# Designing a binder for a TonB C-terminal domain-containing protein from Gemmatimonadota

Target sequence: MRTVAAAALFAVTGCLFGRHRAAREGLPPPPCVGDTAVYTAADSSVSPPRPKLPIAPPQEFAASRMTVEGIVEPDGAVRQSRVVVSGGAAADSQLVAALRQTSFRPAVRHGCAVRFALPVTVSVF

Starting binder: QSEIIIEENEEELPDDDNYILIRIEILLRKDLKKRTATLDIIYVFKNKKTGKEKKYVFTFNYKLKQ

A model of the two together, with the target as the first chain:
């Protein structure tokens, strides 16, 4: 069941998105060996992670706004995240799960991939 | 079941290493009277040299069912 209704179909849509994203893509960078630091937008030496697929929104919101910070790993996956502003337990779990299912081109520092802390905010009107 | 109508803006994400993805914003707007929803996924980049932000928006429209 595609409860986010639009999000599961994002894989199909992601292929379409891949076209407009992939036009700018080169070979994936190697990880920066030995660098375990988590970089942020404050770090001027870091090129940004790039989205590959849309992120499925949570279906159940107890609040009008939430934020989860995902750690984009050098391989582009998000395996760690932190709820910064809770949207309720169900929404939090759903967004965390959505981040674990998505992928990014990783952040790059000096030619190799690094870890990056990326905030994701969902607002419901 | 929701039907998904996919709309992509034609903007491309920046190809310049001076841009840093600093956050993703997802806006979900529902119109229960029309039984529709709009989902905007907004990628917010910051230019490292100027500090200015630029937003790239991907919009999905769909109908809400039962």
């Amino acid at each position: 069941m595609r409860t986010v209704a639009a999000a599961a179909l994002f894989a199909v849509t992601g292929c379409l998105f891949g076209r407009h994203r992939a036009a700018r893509e080169g070979l994936p960078p190697p990880p920066c060996v030995g660098d375990t630091a988590v970089y942020t937008a404050a770090d001027s030496s870091v090129s940004p992670p790039r989205p590959k697929l849309p992120i499925a929104p949570p279906q159940e919101f107890a609040a009008s706004r939430m934020t989860v910070e995902g750690i984009v790993e050098p391989d582009g996956a998000v395996r760690q995240s932190r709820v910064v502003v809770s949207g309720g337990a169900a929404a939090d779990s759903q967004l965390v799960a959505a981040l674990r299912q998505t992928s990014f081109r990783p952040a790059v520092r000096h030619g190799c991939a690094v870890r990056f802390a990326l905030p994701v905010t969902v607002s419901v009107f | 079941q929701s039907e998904i109508i996919i709309e992509e803006n034609e903007e491309e994400l920046p190809d310049d290493d001076n841009y840093i993805l600093i956050r993703i914003e997802i806006l979900l707007r529902k119109d229960l009277k029309k039984r529709t929803a709009t989902l905007d996924i907004i990628y917010v980049f910051k230019n490292k040299k100027t500090g200015k932000e630029k937003k790239y928006v991907f919009t999905f429209n769909y109908k809400l069912k039962q």

Everything below, from the shapes of the complexes to how well each candidate binds, comes from computer modelling and not from laboratory measurement.

## The binder's outer strands and the target's prolines

The first candidate changes the starting design with three mutations: isoleucine 6 to valine, tyrosine 43 to alanine and phenylalanine 60 to valine. Ile6 has no lasting contact with the target, while Tyr43 rests on the target's Pro51 and Phe60 on its Pro54. Together the mutations are expected to hurt binding badly, and the model no longer finds a convincing way to dock the binder. A likely reason is the loss of two aromatic rings, which offer broad, flat surfaces to prolines.

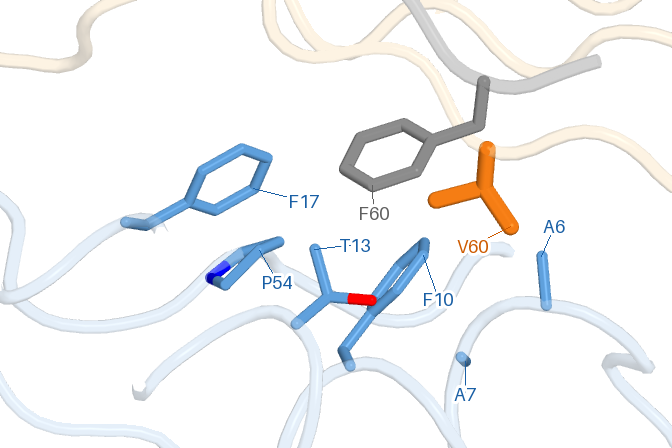
Phenylalanine 60 to valine near the target's Phe17 and Pro54, with the old side chain gray, the new one orange and the target's residues blue; the variant is laid onto the earlier design's pose. Throughout, dashed lines are the polar contacts of just the one model drawn; some don't hold up in repeat predictions, and the text doesn't count them.

The next candidate also starts from the original design, with isoleucine 20 to valine, arginine 29 to glutamine and phenylalanine 60 to tyrosine. In the parent, Ile20 touches the target's Ala41 and Pro48, Arg29 lies against Phe125, and Phe60 covers Pro54. This set is predicted to destabilize the complex, though less drastically. The binder docks differently: Val20 now meets Ser44, while Gln29 and Tyr60 keep their old partners. The shorter side chain at 20 may grip less well, but the contacts do not settle the matter.

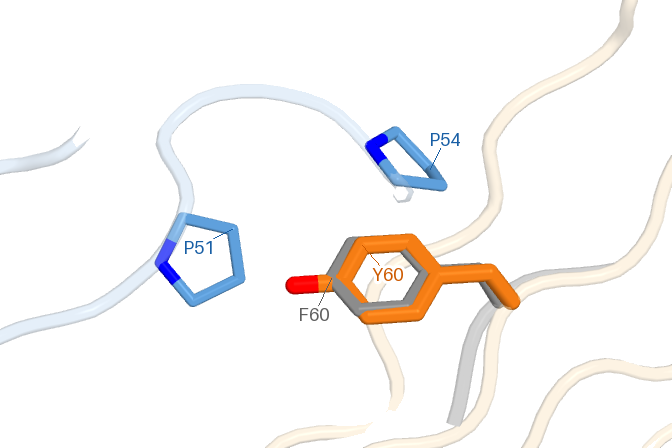
Phenylalanine 60 to tyrosine near the target's Pro51 and Pro54, with the old binder laid onto the new pose.

Tyrosine returns at position 60 in the following candidate, now with aspartate 15 to glutamate and isoleucine 20 to aspartate. The parent is still the starting design, where Asp15 only grazes the target's Arg50. This combination is expected to help, and it becomes the new parent. The pose shifts: Glu15 comes near both Arg50 and Arg105, Asp20 keeps Pro48 but gives up Ala41, and Tyr60 moves to Pro57. Tyrosine plausibly suits this site because it keeps a ring for the prolines, but the previous candidate had it too, so it cannot be the whole explanation.

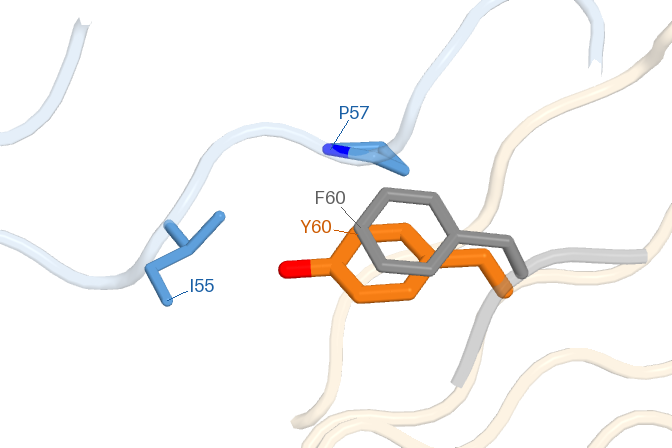
Phenylalanine 60 to tyrosine near the target's Ile55 and Pro57, with the old binder laid onto the new pose.

## Strand 2 along the target's edge

Four mutations come next: tyrosine 19 to leucine, leucine 27 to glutamate, arginine 29 to lysine and isoleucine 41 to threonine. The backbone of Tyr19 hydrogen-bonds to the target's Arg50, Leu27 and Arg29 both touch Phe125, and Ile41 meets Ile55. The set is predicted to stabilize the complex, and all four are carried forward. Leu19 keeps the backbone bond, Glu27 and Lys29 stay on Phe125, and Thr41 lets go of the target. Elsewhere, Asp17 gains a salt bridge with Arg105. Position 19 probably tolerates the swap because its contact runs through the backbone, not the side chain.

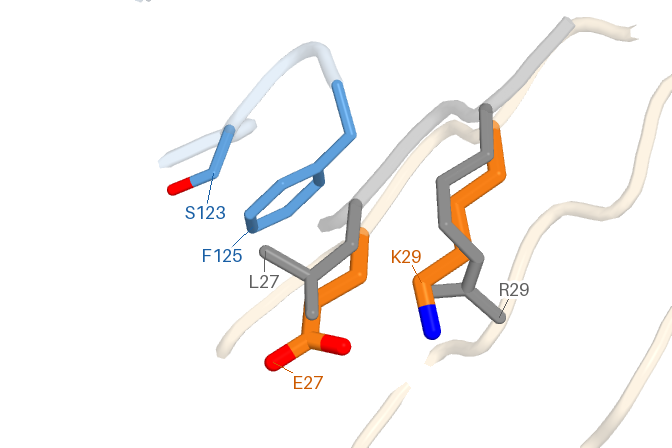
Leucine 27 to glutamate and arginine 29 to lysine near the target's Ser123 and Phe125.

From that parent, another candidate takes isoleucine 26 to alanine, phenylalanine 45 to tyrosine and phenylalanine 58 to tyrosine. Ile26 touches the target's Val120 and Val122 and pairs backbone to backbone with Thr121 and Ser123; Phe45 lies on Arg50 and Phe58 on Pro54. The change is expected to help, and this candidate becomes the parent. Ala26 keeps both backbone partners and Val122 but drops Val120, while the two tyrosines hold their predecessors' positions. Perhaps a small side chain at 26 is enough where the backbone does much of the work, though no candidate isolates it.

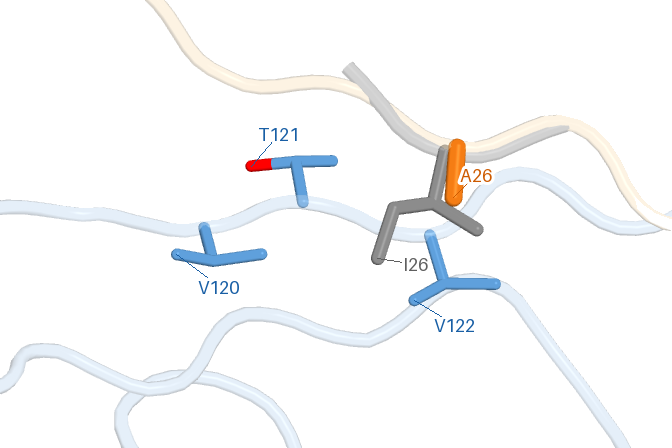
Isoleucine 26 to alanine near the target's Val120, Thr121 and Val122.

The next set is leucine 13 to alanine, leucine 28 to isoleucine and tyrosine 62 to tryptophan. Leu13 nestles against the target's Pro51, Leu53 and Pro54. Leu28 touches Phe61 while its backbone pairs with Ser123 and Phe125, and the side chain of Tyr62 hydrogen-bonds to the backbone of Pro58 and touches Phe61. The combination is predicted to destabilize the complex severely, leaving no reliable docked arrangement. Alanine is probably too small to replace leucine's greasy contacts at 13, but the other two mutations may share the blame.

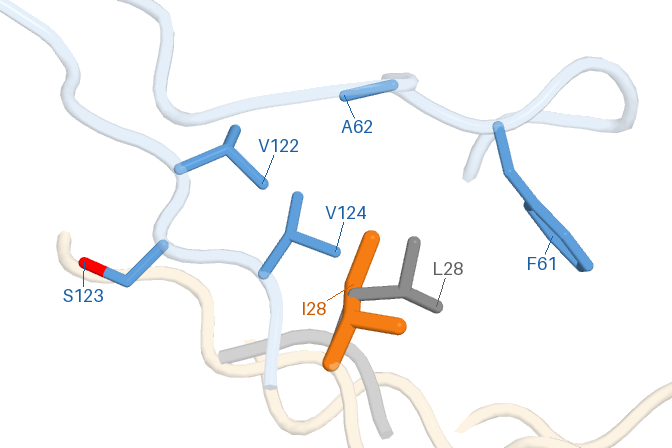
Leucine 28 to isoleucine near the target's Phe61, Ser123 and Val124, laid onto the earlier design's pose.

Leucine 28 to isoleucine appears again in the next candidate, joined by isoleucine 24 to aspartate, glutamate 27 to glutamine and tyrosine 45 to arginine. Ile24 touches the target's Ile55 and Val120 and pairs with Thr121, Glu27 covers Phe125, and Tyr45 lies on Arg50. Binding is expected to suffer heavily, and the docked arrangement is lost. Two charges look unhelpful here: aspartate among greasy neighbors, and arginine beside the target's own Arg50.

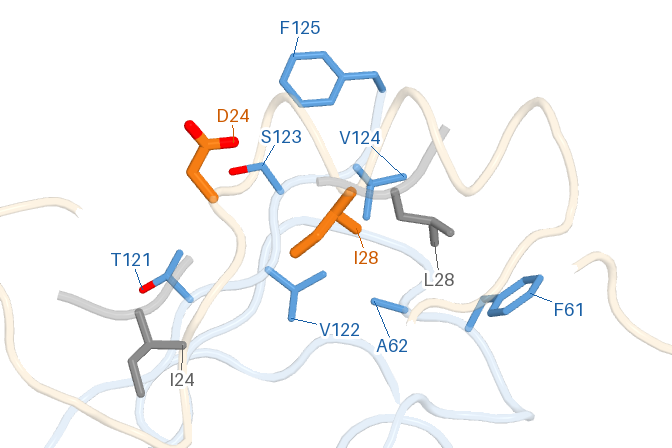
Leucine 28 to isoleucine and isoleucine 24 to aspartate near the target's Phe61, Thr121 and Phe125, laid onto the earlier design's pose.

## The acidic loop and the start of strand 2

This candidate carries aspartate 17 to serine, leucine 19 to asparagine and aspartate 20 to glutamine. In the parent, Asp17 forms its salt bridge with the target's Arg105, the backbone of Leu19 bonds to Arg50, and Asp20 hydrogen-bonds to Ser47 and touches Pro48. The result is predicted to be far less stable. The binder settles elsewhere, with Ser17 and Gln20 only skimming the stretch from Ala41 to Ser44 and Asn19 making no lasting contact. Removing the negative charge at 17 rules out the salt bridge, which may contribute.

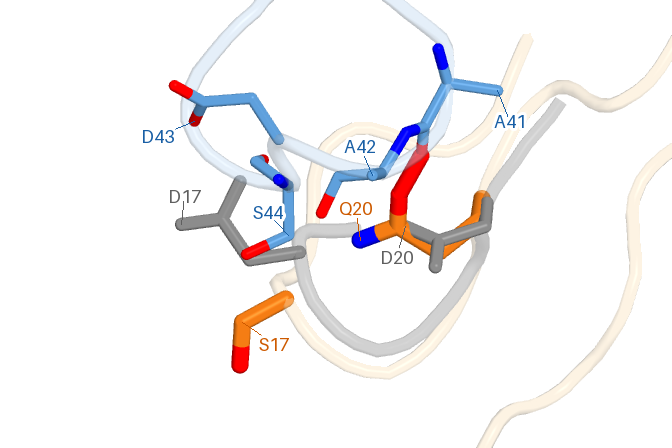
Aspartate 20 to glutamine and aspartate 17 to serine near the target's Ala41, Asp43 and Ser44, with the old binder laid onto the new pose.

## The strand 4 tyrosines and Leu39

Next come glutamine 1 to proline, leucine 28 to isoleucine and tyrosine 60 to isoleucine. Gln1 brushes the target's Gln59 and Glu60, Leu28 has the Phe61 and backbone contacts described above, and Tyr60 lies on Pro57. The trio is expected to hurt badly, with no dependable pose. Isoleucine at 60 is greasy but has no aromatic face for Pro57, a plausible part of the problem.

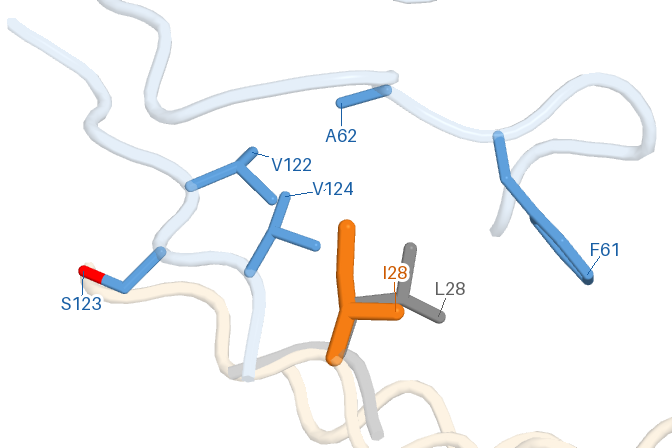
Leucine 28 to isoleucine near the target's Phe61, Ala62 and Ser123, laid onto the earlier design's pose.

Another candidate combines leucine 39 to alanine, tyrosine 58 to isoleucine and tyrosine 62 to glutamine. Leu39 covers the target's Pro57 and Pro58, Tyr58 sits on Pro54, and Tyr62 serves Pro58 and Phe61. A large loss of stability is predicted, and the docking falls apart. Two rings and a sizable greasy side chain disappear at once from a surface rich in prolines, which probably leaves too little to hold on to.

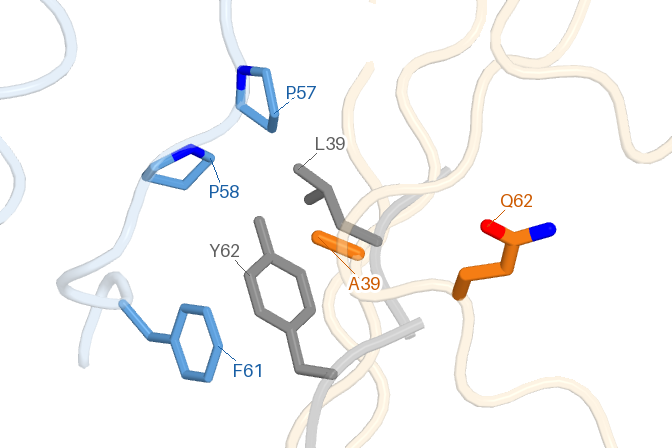
Tyrosine 62 to glutamine and leucine 39 to alanine near the target's Pro57, Pro58 and Phe61, laid onto the earlier design's pose.

## Both ends of the binder and strand 2

Aspartate 20 to glycine, glutamate 25 to aspartate and leucine 64 to tyrosine make up the following candidate. Asp20 bonds to the target's Ser47 and touches Pro48, Glu25 grazes Thr121, and Leu64 lies on Phe61. The set is expected to make essentially no difference, so the parent stays. Gly20 only skims Pro48, Pro49 and Arg50, Asp25 and Tyr64 keep their partners, and the salt bridge of Asp17 switches from Arg105 to Arg50. Contacts gained and lost may roughly cancel.

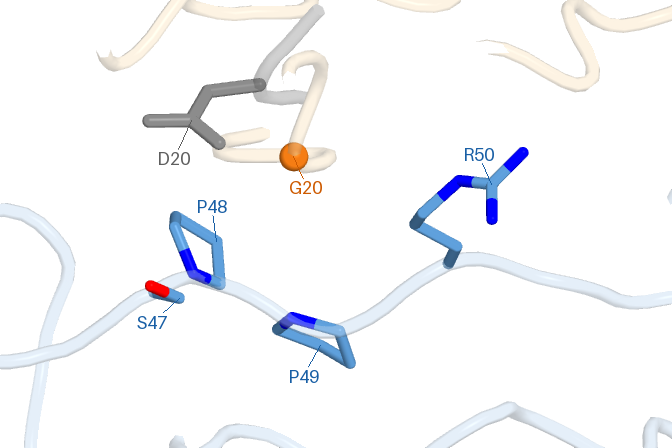
Aspartate 20 to glycine near the target's Ser47, Pro48 and Arg50.

The next mutations are serine 2 to arginine, proline 14 to arginine and tyrosine 58 to valine. The side chain of Ser2 hydrogen-bonds to the backbone of the target's Gln59 and touches Phe61, the backbone of Pro14 bonds to Arg50, and Tyr58 covers Pro54. Together they are predicted to destabilize the complex strongly, with no trustworthy pose. Placing an arginine at 14, close to the target's Arg50, may add repulsion between like charges.

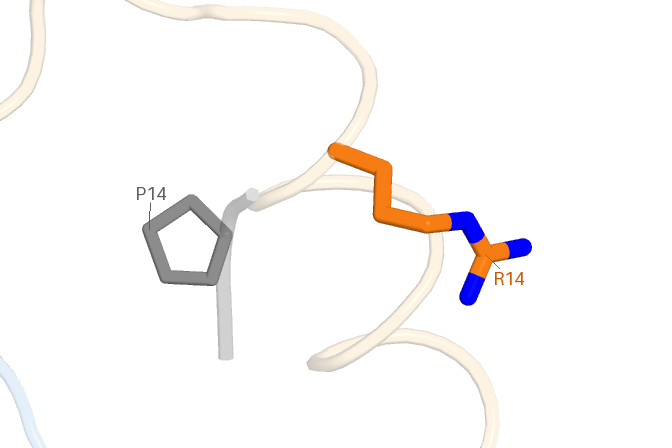
Proline 14 to arginine, laid onto the earlier design's pose, with no target residue close enough to be drawn.

Alanine 26 to isoleucine, glutamate 27 to aspartate and tyrosine 60 to glutamate follow. Ala26 pairs with the target's Thr121 and Ser123 and touches Val122, Glu27 lies on Phe125, and Tyr60 on Pro57. The expected effect is a severe loss of binding, even though the binder still docks. Ile26 keeps its pairing and adds Ile55 and Val120, Asp27 stays on Phe125, and Glu60 shifts to Pro54, while Leu13 loses Leu53 and Pro54. Trading a ring for a charge at 60 is one plausible cost; the richer contacts at 26 clearly do not rescue the prediction.

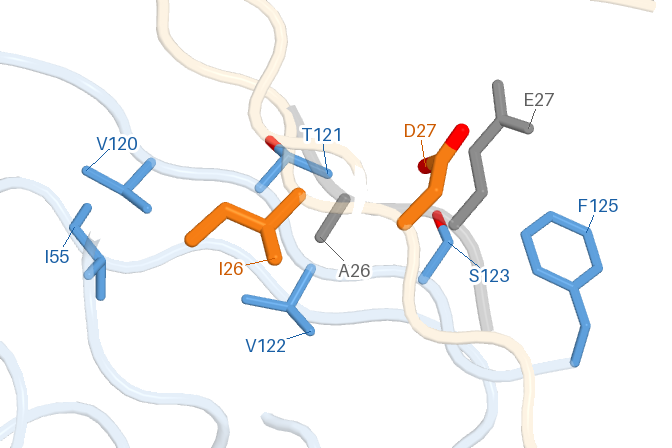
Alanine 26 to isoleucine and glutamate 27 to aspartate near the target's Val120, Val122 and Phe125.

## Tyr43 and the loop beside it

This candidate brings proline 14 to glycine, alanine 37 to valine and tyrosine 43 to leucine. The backbone of Pro14 bonds to the target's Arg50, and Ala37 touches Phe61. Tyr43 covers Pro51 and Pro54, and its side chain hydrogen-bonds to the backbone of Ile55. The mutations are expected to hurt greatly, and no solid pose remains. Leucine can still offer a greasy surface at 43 but cannot form tyrosine's hydrogen bond, which may matter.

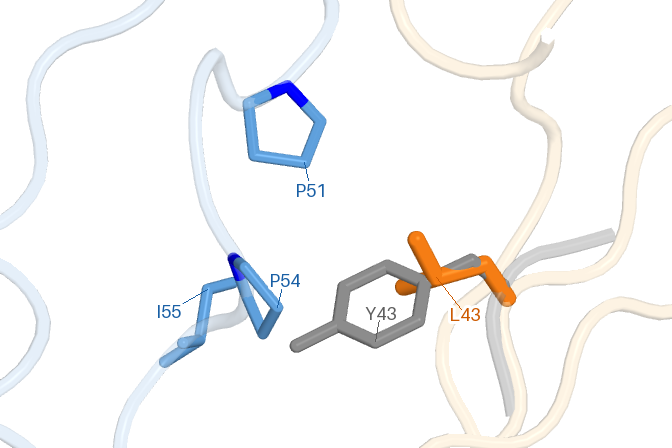
Tyrosine 43 to leucine near the target's Pro51, Pro54 and Ile55.

Position 43 changes again, to arginine, alongside leucine 13 to lysine, leucine 28 to tyrosine and tyrosine 58 to isoleucine. Leu13, Tyr43 and Tyr58 all meet the target's Pro54, and Leu28 meets Phe61. Another steep loss of stability is predicted, and the binder has no settled place on the target. Positive charges at 13 and 43 are probably a poor exchange for greasy and aromatic contact with the prolines.

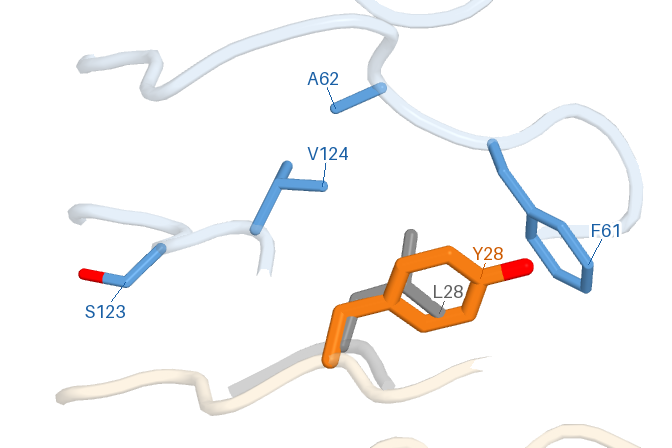
Leucine 28 to tyrosine near the target's Phe61, Ser123 and Val124, laid onto the earlier design's pose.

## Arg50, Arg105 and the paired strands

Glutamine 1 to methionine, glutamate 15 to aspartate, tyrosine 45 to phenylalanine and tyrosine 62 to valine come together next. Gln1 and Glu15 make only light contacts, the latter with the target's Arg50 and Arg105; Tyr45 lies on Arg50, and Tyr62 bonds to Pro58 and touches Phe61. Binding is expected to be much weaker. The pose shifts, and Asp15 gains a salt bridge with Arg105, but Met1 and Phe45 lose steady contact and Val62 reaches only Gln59. Valine has neither the ring nor the hydroxyl of Tyr62, a likely loss that the new salt bridge does not offset.

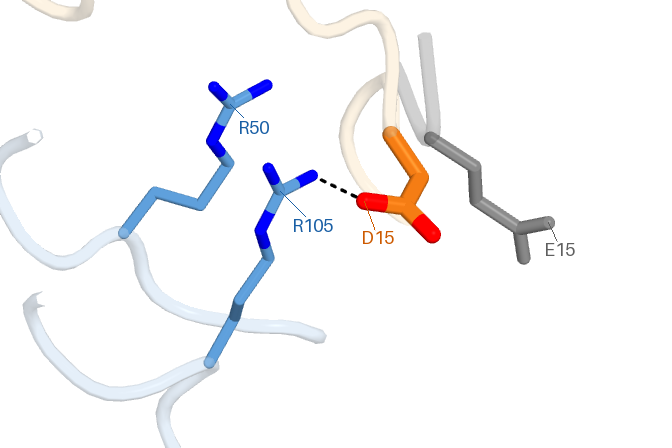
Glutamate 15 to aspartate near the target's Arg50 and Arg105.

Valine appears at 62 once more, with serine 2 to proline, aspartate 16 to glutamate and leucine 21 to glutamate. Ser2 and Tyr62 use their side chains to bond to the backbones of the target's Gln59 and Pro58, the backbone of Asp16 bonds to Arg50, and Leu21 touches Arg50. The group is predicted to be strongly destabilizing, with no credible docking. Neither proline nor valine has a side chain that can hydrogen-bond, so both of those links are probably lost.

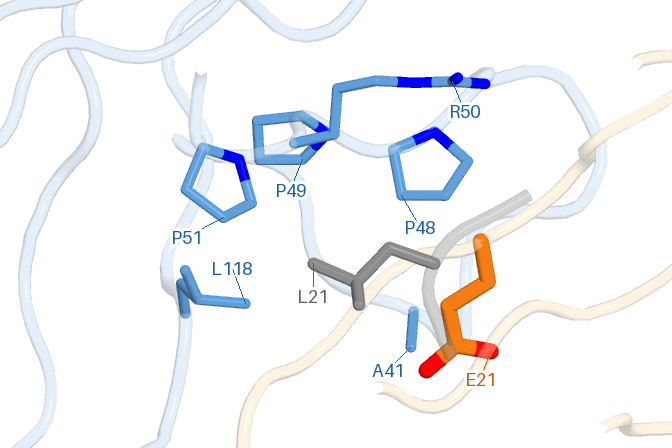
Leucine 21 to glutamate near the target's Pro48, Arg50 and Leu118, laid onto the earlier design's pose.

Milder swaps follow: leucine 21 to glutamine, isoleucine 24 to leucine and tyrosine 45 to phenylalanine. Leu21 and Tyr45 touch the target's Arg50, and Ile24 meets Ile55 and Val120 while pairing with Thr121. Even so, the complex is expected to be far less stable, and the pose dissolves. The contacts do not explain so large an effect from such modest changes.

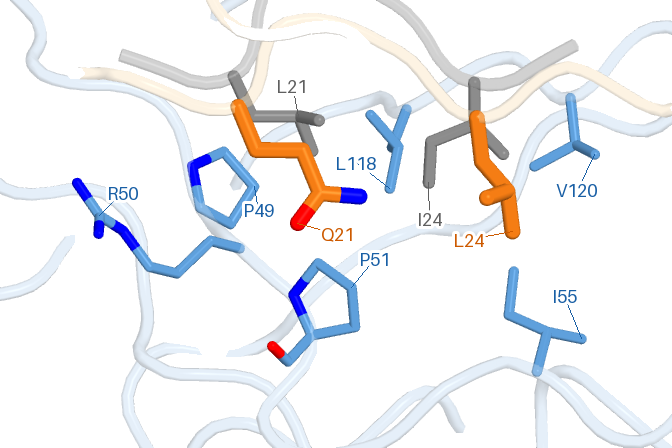
Isoleucine 24 to leucine and leucine 21 to glutamine near the target's Arg50, Ile55 and Val120, laid onto the earlier design's pose.

Aspartate 17 to glutamate, alanine 26 to serine and tyrosine 43 to valine form one more candidate. Asp17 holds the salt bridge with the target's Arg105, Ala26 pairs with Thr121 and Ser123, and Tyr43 covers Pro51 and Pro54 and bonds to Ile55. The prediction is a heavy loss of stability without a firm pose. Valine at 43 gives up both the ring and the hydrogen bond, a reasonable suspect, though the other two changes are not cleared.

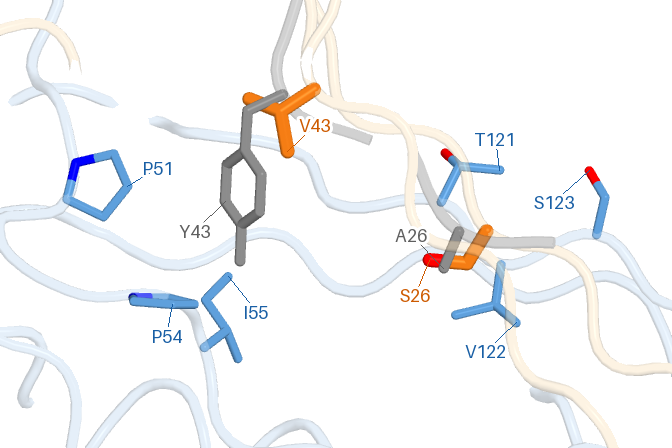
Alanine 26 to serine and tyrosine 43 to valine near the target's Pro51, Ile55 and Thr121, laid onto the earlier design's pose.

## The best design and what this target wants

The overall best is the candidate that introduced Ala26, Tyr45 and Tyr58, on top of the earlier gains at 15, 19, 20, 27, 29, 41 and 60. It is predicted to bind far better than the starting design.

Final binder: QSEIIIEENEEELPEDDNLDLIRIEAELKKDLKKRTATLDTIYVYKNKKTGKEKKYVYTYNYKLKQ

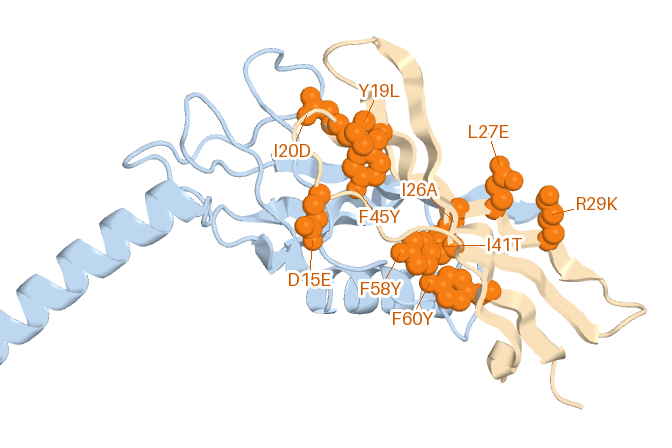
The whole final complex, with the target pale blue, the binder pale orange and the side chains that differ from the start shown as orange spheres.

The predictions favor a binder that meets the target's proline-rich stretch, Pro51 to Pro58, with aromatic and greasy side chains. Tyrosines at 43, 58, 60 and 62 fill this role, helped by Leu13 and Leu39. Every candidate that removed a ring at one of these four positions is predicted to do much worse, and so is the one with tryptophan at 62. Small, charged or merely greasy replacements there are best avoided.

Strand 2 needs to keep its backbone pairing with the target's Thr121, Ser123 and Phe125. Ile24 and Leu28 fit their greasy surroundings, and every replacement tried at either came with a large predicted loss. Alanine is the favored choice at 26, while glutamate at 27 and lysine at 29 can lie along Phe125.

Near Arg50 and Arg105, the favored design has acidic residues at 15 and 17 and a tyrosine at 45. Added positive charge in this area is a poor bet. Position 20 looks more forgiving, since glycine there came with almost no predicted change.

All these mutations were tried in groups, so each position's share remains uncertain. The safest reading is to preserve the tyrosines, the greasy contacts and the strand pairing together, and to test single mutations before blaming or crediting any one of them.